User: A tryptophan stands out among the helical residues of a site on this Rpn family recombination-promoting nuclease/putative transposase from Priestia filamentosa.

Target: MIKRLDLRVDFTFRSLFETHGNESILAAFLNAALRLPEEKKITTVHLLDPPFNQANQEDKRSILDIHARLEDGTRINIEIQLNNKHDMEKRTLYYWSKMYSSQMKEGMDYDELCQTITINIVNFRYLSHINHYHSVFQLSEREEKLLLTDMLEIHFMELPKLLIKWRRKEVDPRED

Starting minibinder: MSLKEEIREAAEELLRGSPEDQFFLAEIAFLILAAQEAERTGDEELYREAVRRIRRLLARWRERKRRR

Predicted structure:
């Protein structure tokens, strides 16, 4: 249960975002993942340090995560899950709730809270009933499926399914 | 060989490999999505940068595999 292994993987992923031009790549990823229409495209993304890590740097539950804030205040957490741990649903809800509640400052009105989105990138098949690689969960009324609010979105991107679909797409490297 | 074909050849091994191999695949997938968006919006500079980073990750993974 290896904090050293998690730290190495976490270090590598963060270094992808710490070099010049990384905000543009992150914005492009988010525009694709959130399937935003052209008029709502993300142009600016702020990377955030997770404030919880200062309180407990010996936390053995470290998860690869990118915390980001958009221009409209939306909070986004991107997590990479390398192993199928049986507590993933509880963990993603926990991190979502921590990020959502962290917006609240003393004196702030509840209607000022912004959307919070967690994106889980998983390297295993997770939702066997679903064929598409990108699933989005929201809160809906049980019978009529009326969306309660857009303030919560939980995403899963299943890499094994992505690679199958990608074989039929044209990401054509035009360098050759 | 096209980049798509390079990734396809590597994909099964990356998916079943060490945690480092699986992390390489996650990074590559992230960049694939960014490249697709850059292509859709006509951002050629970003597209080429994303592709360049994918090729670098594949080269690093192949080098580490050779040293095992």
């Amino acid at each position: 249960m290896i904090k050293r292994l998690d730290l190495r993987v976490d270090f590598t992923f963060r270094s992808l975002f710490e070099t010049h031009g990384n905000e543009s790549i992150l914005a492009a990823f988010l525009n694709a993942a959130l399937r935003l229409p052209e008029e709502k495209k993300i142009t600016t993304v702020h990377l955030l340090d997770p404030p919880f890590n200062q309180a407990n740097q010996e936390d053995k539950r470290s998860i690869l995560d990118i915390h980001a804030r958009l221009e409209d205040g939306t909070r986004i957490n991107i997590e990479i899950q390398l192993n199928n741990k049986h507590d993933m649903e509880k963990r993603t809800l926990y991190y979502w709730s921590k990020m959502y509640s962290s917006q609240m400052k003393e004196g702030m009105d509840y209607d000022e809270l912004c959307q919070t989105i967690t994106i889980n990138i998983v390297n295993f098949r997770y939702l066997s009933h679903i064929n598409h690689y990108h699933s989005v969960f929201q809160l809906s009324e049980r019978e009529e499926k009326l969306l309660l609010t857009d303030m919560l979105e939980i995403h899963f991107m299943e890499l094994p399914k992505l690679l199958i679909k990608w074989r039929r797409k044209e990401v054509d490297p035009r360098e050759d | 060989m096209s980049l798509k074909e390079e990734i396809r050849e590597a994909a099964e091994e990356l998916l079943r490999g060490s945690p480092e191999d699986q992390f390489f695949l996650a990074e590559i997938a992230f960049l694939i999505l960014a490249a697709q968006e850059a292509e859709r919006t006509g951002d050629e500079e970003l597209y080429r940068e994303a592709v360049r980073r994918i090729r670098r990750l594949l080269a690093r993974w192949r080098e580490r595999k050779r040293r095992r």

How do they meet?

Model: The binder's first two helices flank that tryptophan, target W166, and its third lies by target I25. Every structure and binding effect here is computed, not measured. Swapped positions are the binder's, and the residues they touch are the target's.

User: What about L to F at position 3, R to K at 8, L to M at 25 and Q to R at 36?

Model: The originals touch P173, R167, L159 and V171, respectively. Predicted binding is essentially unchanged, so the starting design stays. M25 adds N123 and L163, perhaps offsetting the contacts that fade at positions 3 and 36.

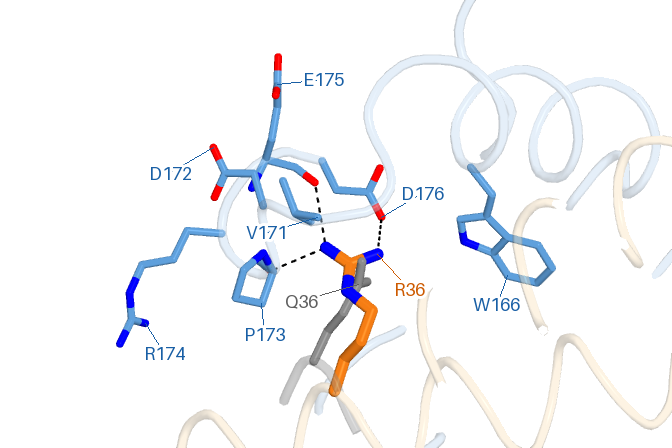
Q to R at position 36 near target W166, V171 and R174, with the old side chain gray, the new orange and target residues blue. Only one of the repeated predictions is pictured each time, with dashes for its possible hydrogen bonds; only those that persist from model to model count as bonds in the text.

User: And E to F at position 44 with L to D at 46?

Model: E44 has no steady partner, while L46 rests on S24 and I25. Computed binding goes down sharply, and no reliable pose emerges. A carboxylate probably suits the greasy I25 poorly.

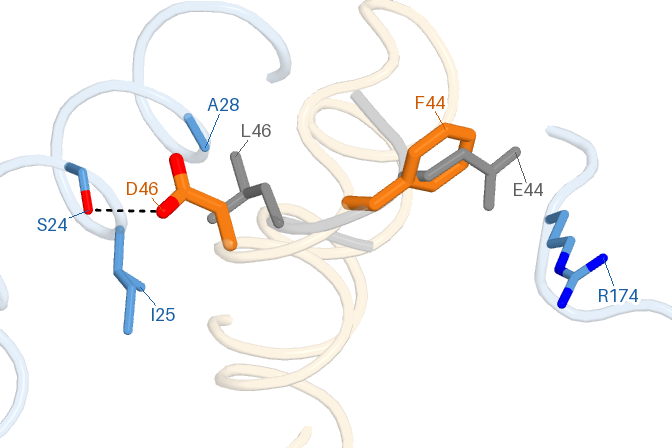
L to D at position 46 and E to F at 44, near target S24, I25 and R174.

User: What comes of Q to G at position 22 and E to Q at 27?

Model: Q22 hydrogen-bonds to N123, and E27 grazes T12, F13 and L16. This design is predicted to bind far better and becomes the best design so far. G22 only brushes the target, but Q27 settles against F11 and L16. Binder L57 and R60 also reach F11, and R64 pairs with D10. Removing a charge beside hydrophobic residues may help, though either swap could be responsible.

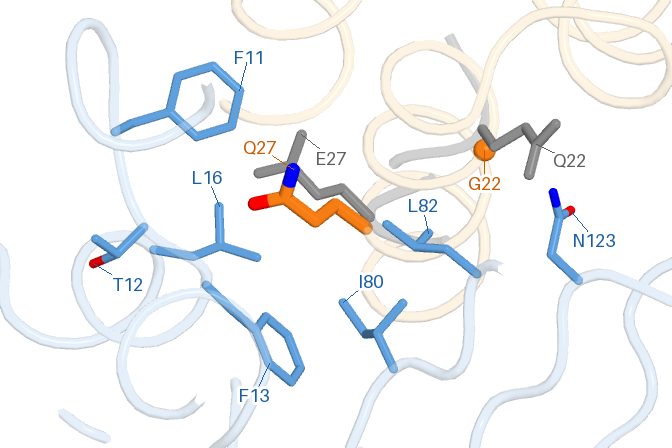
E to Q at position 27 and Q to G at 22, near target F11, L16 and N123.

User: On that design, E to Y at position 12 and E to R at 20?

Model: E12 forms a salt bridge with R167, while E20 skims L5 and L7. Predicted binding is weaker. Y12 leans on R167 and R20 on V9, which probably cannot repay losing that bridge and the one from binder R64 to D10.

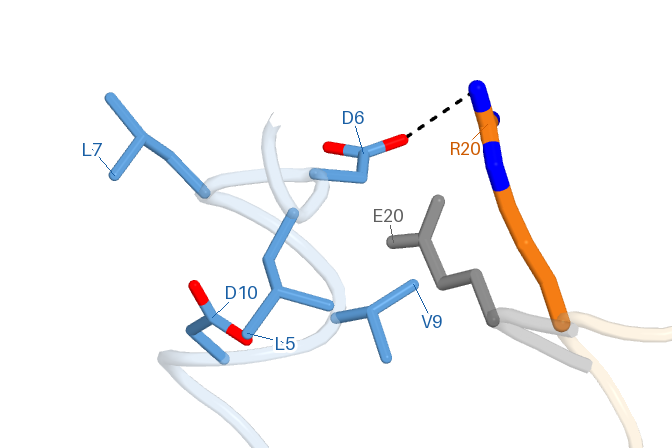
E to R at position 20, near target L5, L7 and V9.

User: How about L to I at positions 15 and 31, E to F at 37 and R to K at 53?

Model: L15 touches P160 and L163, L31 touches L16 and I25, and E37 lies against A28 and N31. R53 meets I25 and hydrogen-bonds to the L16 backbone. Predicted binding is greatly reduced. With no trustworthy pose, the cause cannot be traced to any one swap.

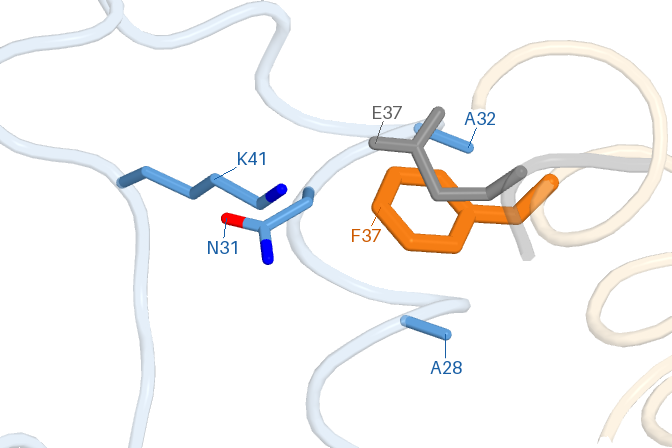
E to F at position 37, overlaid on the earlier pose near target A28, N31 and K41.

User: Take S to H at position 2, A to M at 34, E to W at 37 and R to M at 53.

Model: S2 has no regular contact, A34 nestles against I25, A28 and F29, and E37 and R53 sit as before. This design is far inferior by the score. It docks differently, with M34 on L159, L163 and W166, and W37 on I80, L82 and N123. The added bulk may not fit around target A28.

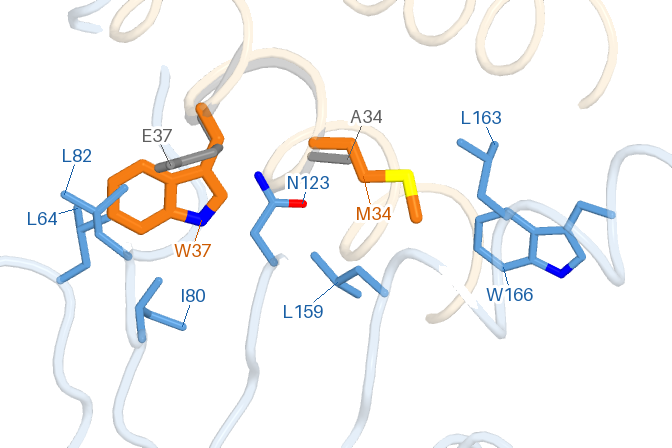
E to W at position 37 and A to M at 34, with the binders overlaid near target I80, L82 and W166.

User: What about E to M at position 12 and E to I at 39?

Model: E12 pairs with R167, and E39 has no lasting contact. Computed binding goes down steeply. M12 still touches R167, I39 stays free, and binder I7 gains W166. The lost charge pair is a plausible cause, though the contacts hardly explain so large a drop.

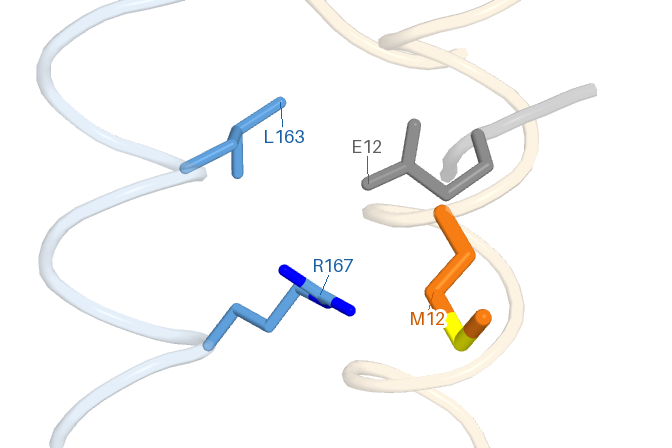
E to M at position 12, beside target L163 and R167.

User: And F to L at position 23, F to Y at 24, T to A at 41 and R to E at 60?

Model: F23 covers a patch including F11, F13, L64 and I80. F24 and R60 touch F11, and T41 brushes K41. Predicted binding is about the same, so the swaps are not kept. L23 meets D10 and L64, while the other new residues make no steady contact. The thinner packing leaves the tie unexplained.

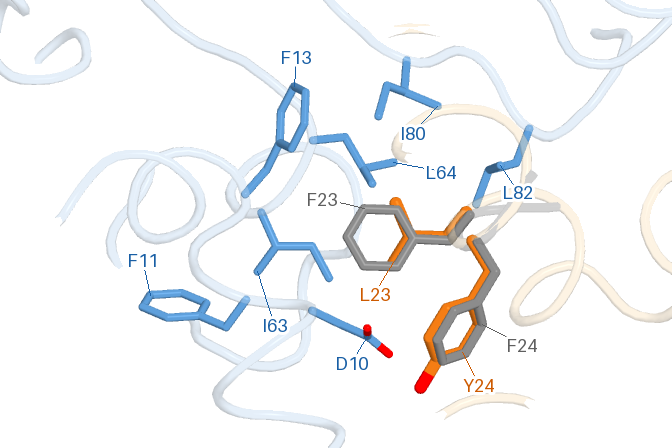
F to L at position 23 and F to Y at 24, near target D10, F11 and L64.

User: What follows from S to Y at position 2, G to S at 22, E to F at 37 and L to N at 46?

Model: S2 is free, G22 grazes L82 and N123, E37 touches A28 and N31, and L46 covers S24 and I25. Predicted binding is much weaker. The binder shifts, putting F37 against I80, L82 and their neighbours and leaving N46 without a partner. As with tryptophan, an aromatic ring at position 37 may prefer this greasier patch.

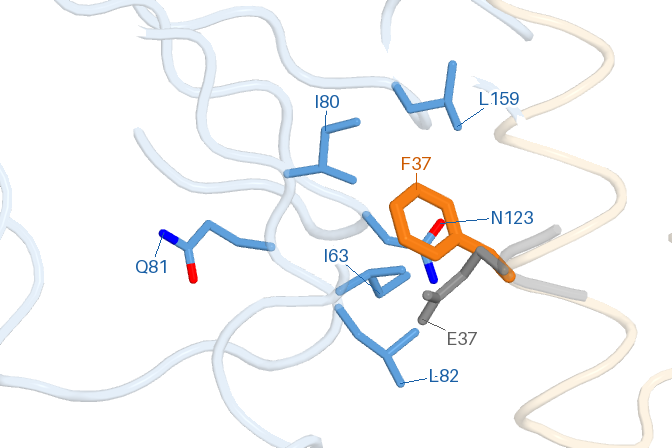
E to F at position 37, with the binders overlaid near target I80, L82 and N123.

User: How about L to A at position 15 and Q to K at 27?

Model: L15 lies on P160 and L163, and Q27 on F11 and L16. The design is predicted to bind far worse and cannot be placed with confidence. Alanine probably gives up packing, while lysine puts a charge back beside hydrophobic residues.

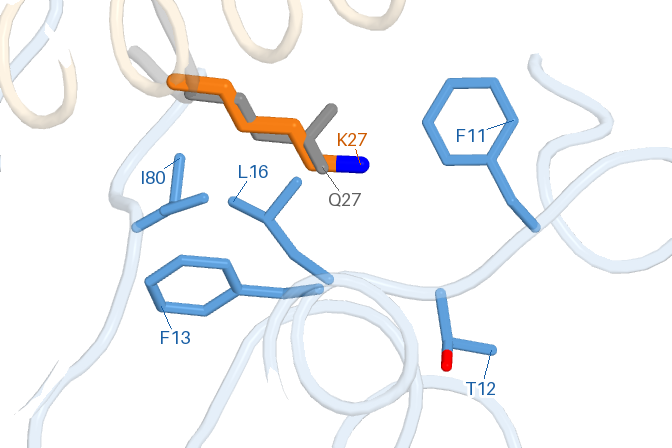
Q to K at position 27, overlaid on the earlier pose near target F11, F13 and L16.

User: And F to M at position 30 with L to F at 33?

Model: F30 touches F13, F17, L26 and F29, while L33 touches only F29. Computed binding goes up, making this the best design so far. M30 trades L26 for I78 and I121, and F33 adds A32, Y133, M157 and L162. Flexible methionine and a larger ring plausibly fill this hydrophobic surface better together.

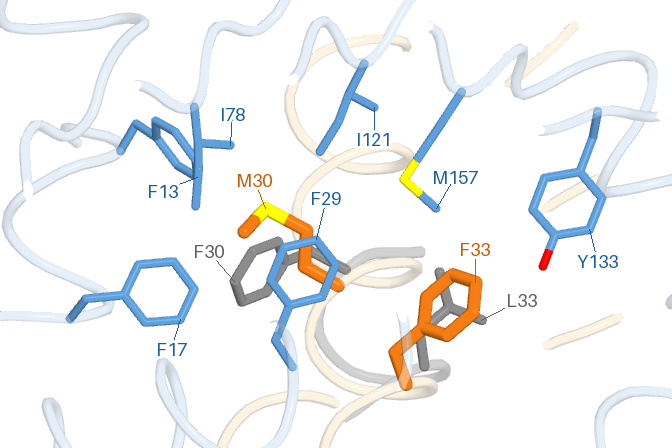
F to M at position 30 and L to F at 33, near target F29, I121 and Y133.

User: From there, K to A at position 4, F to L at 23, F to Y at 24 and I to V at 32?

Model: K4 pairs with D172, F23 covers the patch around F11 and L64, F24 is now free, and I32 touches W166. Predicted binding is improved, and this becomes the best design so far. L23 meets F11, I63, L64 and L82, V32 keeps W166, A4 skims the target's tail, and Y24 stays free. The swaps at 23 and 24 were earlier part of a tie, so their companions or the changed background may matter.

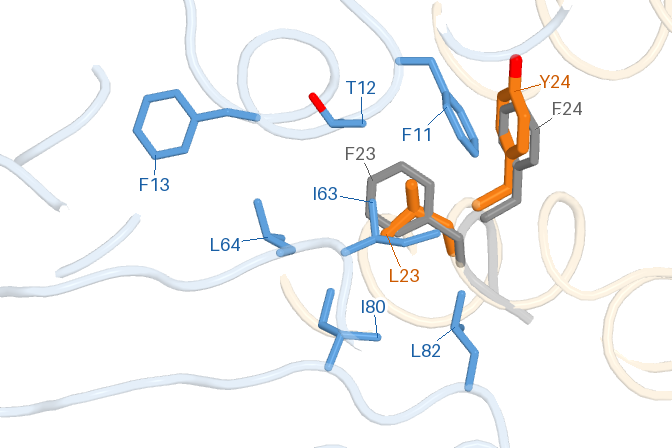
F to L at position 23 and F to Y at 24, near target F11, I63 and L82.

User: What about E to Q at position 12 and E to R at 37?

Model: E12 pairs with R167, while E37 touches A28 and N31 and now pairs with K41. Predicted binding is sharply reduced. Q12 only grazes L163 and R167, while R37 pairs with E38 and hydrogen-bonds to the L36 backbone. These new links apparently cannot replace the original salt bridges.

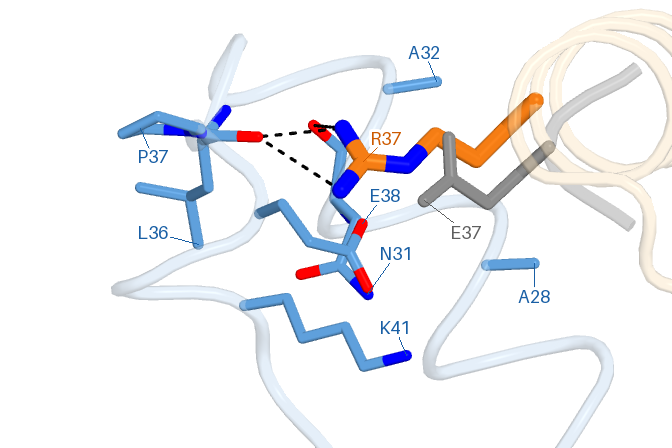
E to R at position 37, near target L36, E38 and K41.

User: Take L to I at position 15, L to P at 23, F to L at 33 and Y to I at 47.

Model: L15 touches N123, P160 and L163, L23 and F33 occupy their hydrophobic patches, and Y47 touches R174. Computed binding goes far down. I15 meets L163 and R167, P23 keeps only L82, L33 keeps only F29, and I47 loses contact. Lost packing is the likely cause, and proline may also distort the helix.

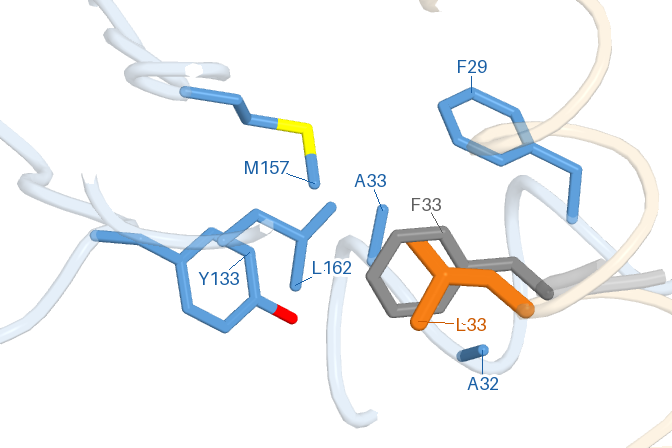
F to L at position 33, near target F29, Y133 and M157.

User: And R to K at position 8, E to Y at 12, L to F at 25 and R to V at 56?

Model: R8 rests on W166 and L25 on L159, while E12 pairs with R167 and R56 with E18. This design is inferior by the score. F25 gains W166, but K8 and Y12 make only glancing contact and V56 none that lasts. Losing both salt bridges probably outweighs the gain.

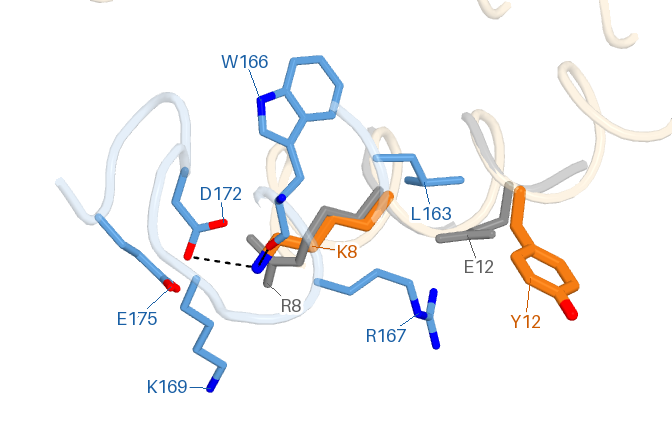
R to K at position 8 and E to Y at 12, near target W166 and R167.

User: How about E to D at position 20, L to V at 46, E to M at 49 and A to M at 50?

Model: E20 touches L5, L46 covers S24 and I25, E49 sits near the like-charged E18, and A50 brushes I25. Predicted binding is far weaker. Of the new residues, only M50 holds a contact, with I25, which binder L31 and A34 lose. Methionine may crowd them away.

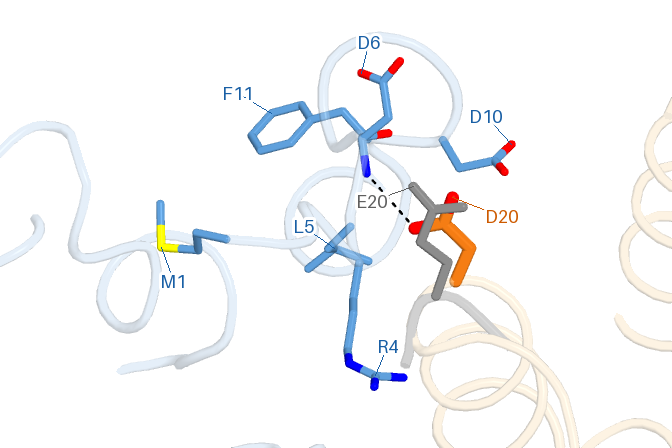
E to D at position 20, near target R4, L5 and D6.

User: Which design comes out best, and what does this target want?

Model: The overall best is predicted to bind far better than the start, with a confidently modelled interface. It carries A4, G22, L23, Y24, Q27, M30, V32 and F33.

Final design: MSLAEEIREAAEELLRGSPEDGLYLAQIAMLVFAAQEAERTGDEELYREAVRRIRRLLARWRERKRRR

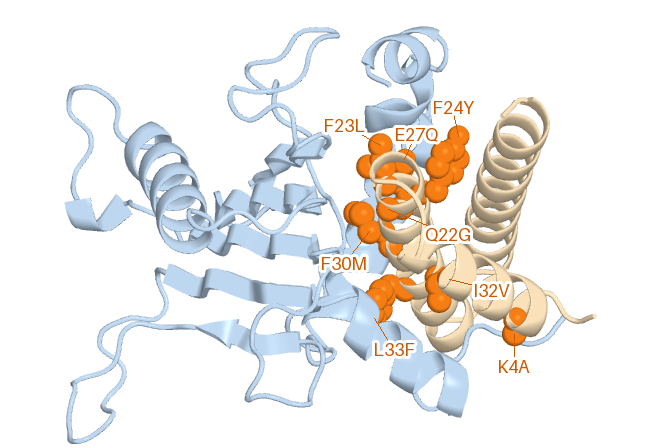
The final complex, with the target pale blue, the binder pale orange and side chains that differ from the start as orange spheres.

The predictions favor a hydrophobic face on the binder's second helix: leucine or phenylalanine at 23 against target F11 and L64, methionine at 30 with phenylalanine at 33 around target F29, and small alanine at 34. On either side, they favor leucine at 15 on target L163, leucine at 46 on target I25, and a branched aliphatic residue at 32 on target W166. Glycine at 22 with neutral glutamine at 27 is also preferred.

At the edges, they favor glutamates at 12 and 37 facing target R167 and K41, and arginines at 53 and 56 by the target's E18 loop. They disfavor removing those glutamates, adding bulk at 34 or 37, shrinking 46 or making it polar, and placing a charge at 27 or proline at 23. Because the swaps all come in groups, each single-position preference remains an inference.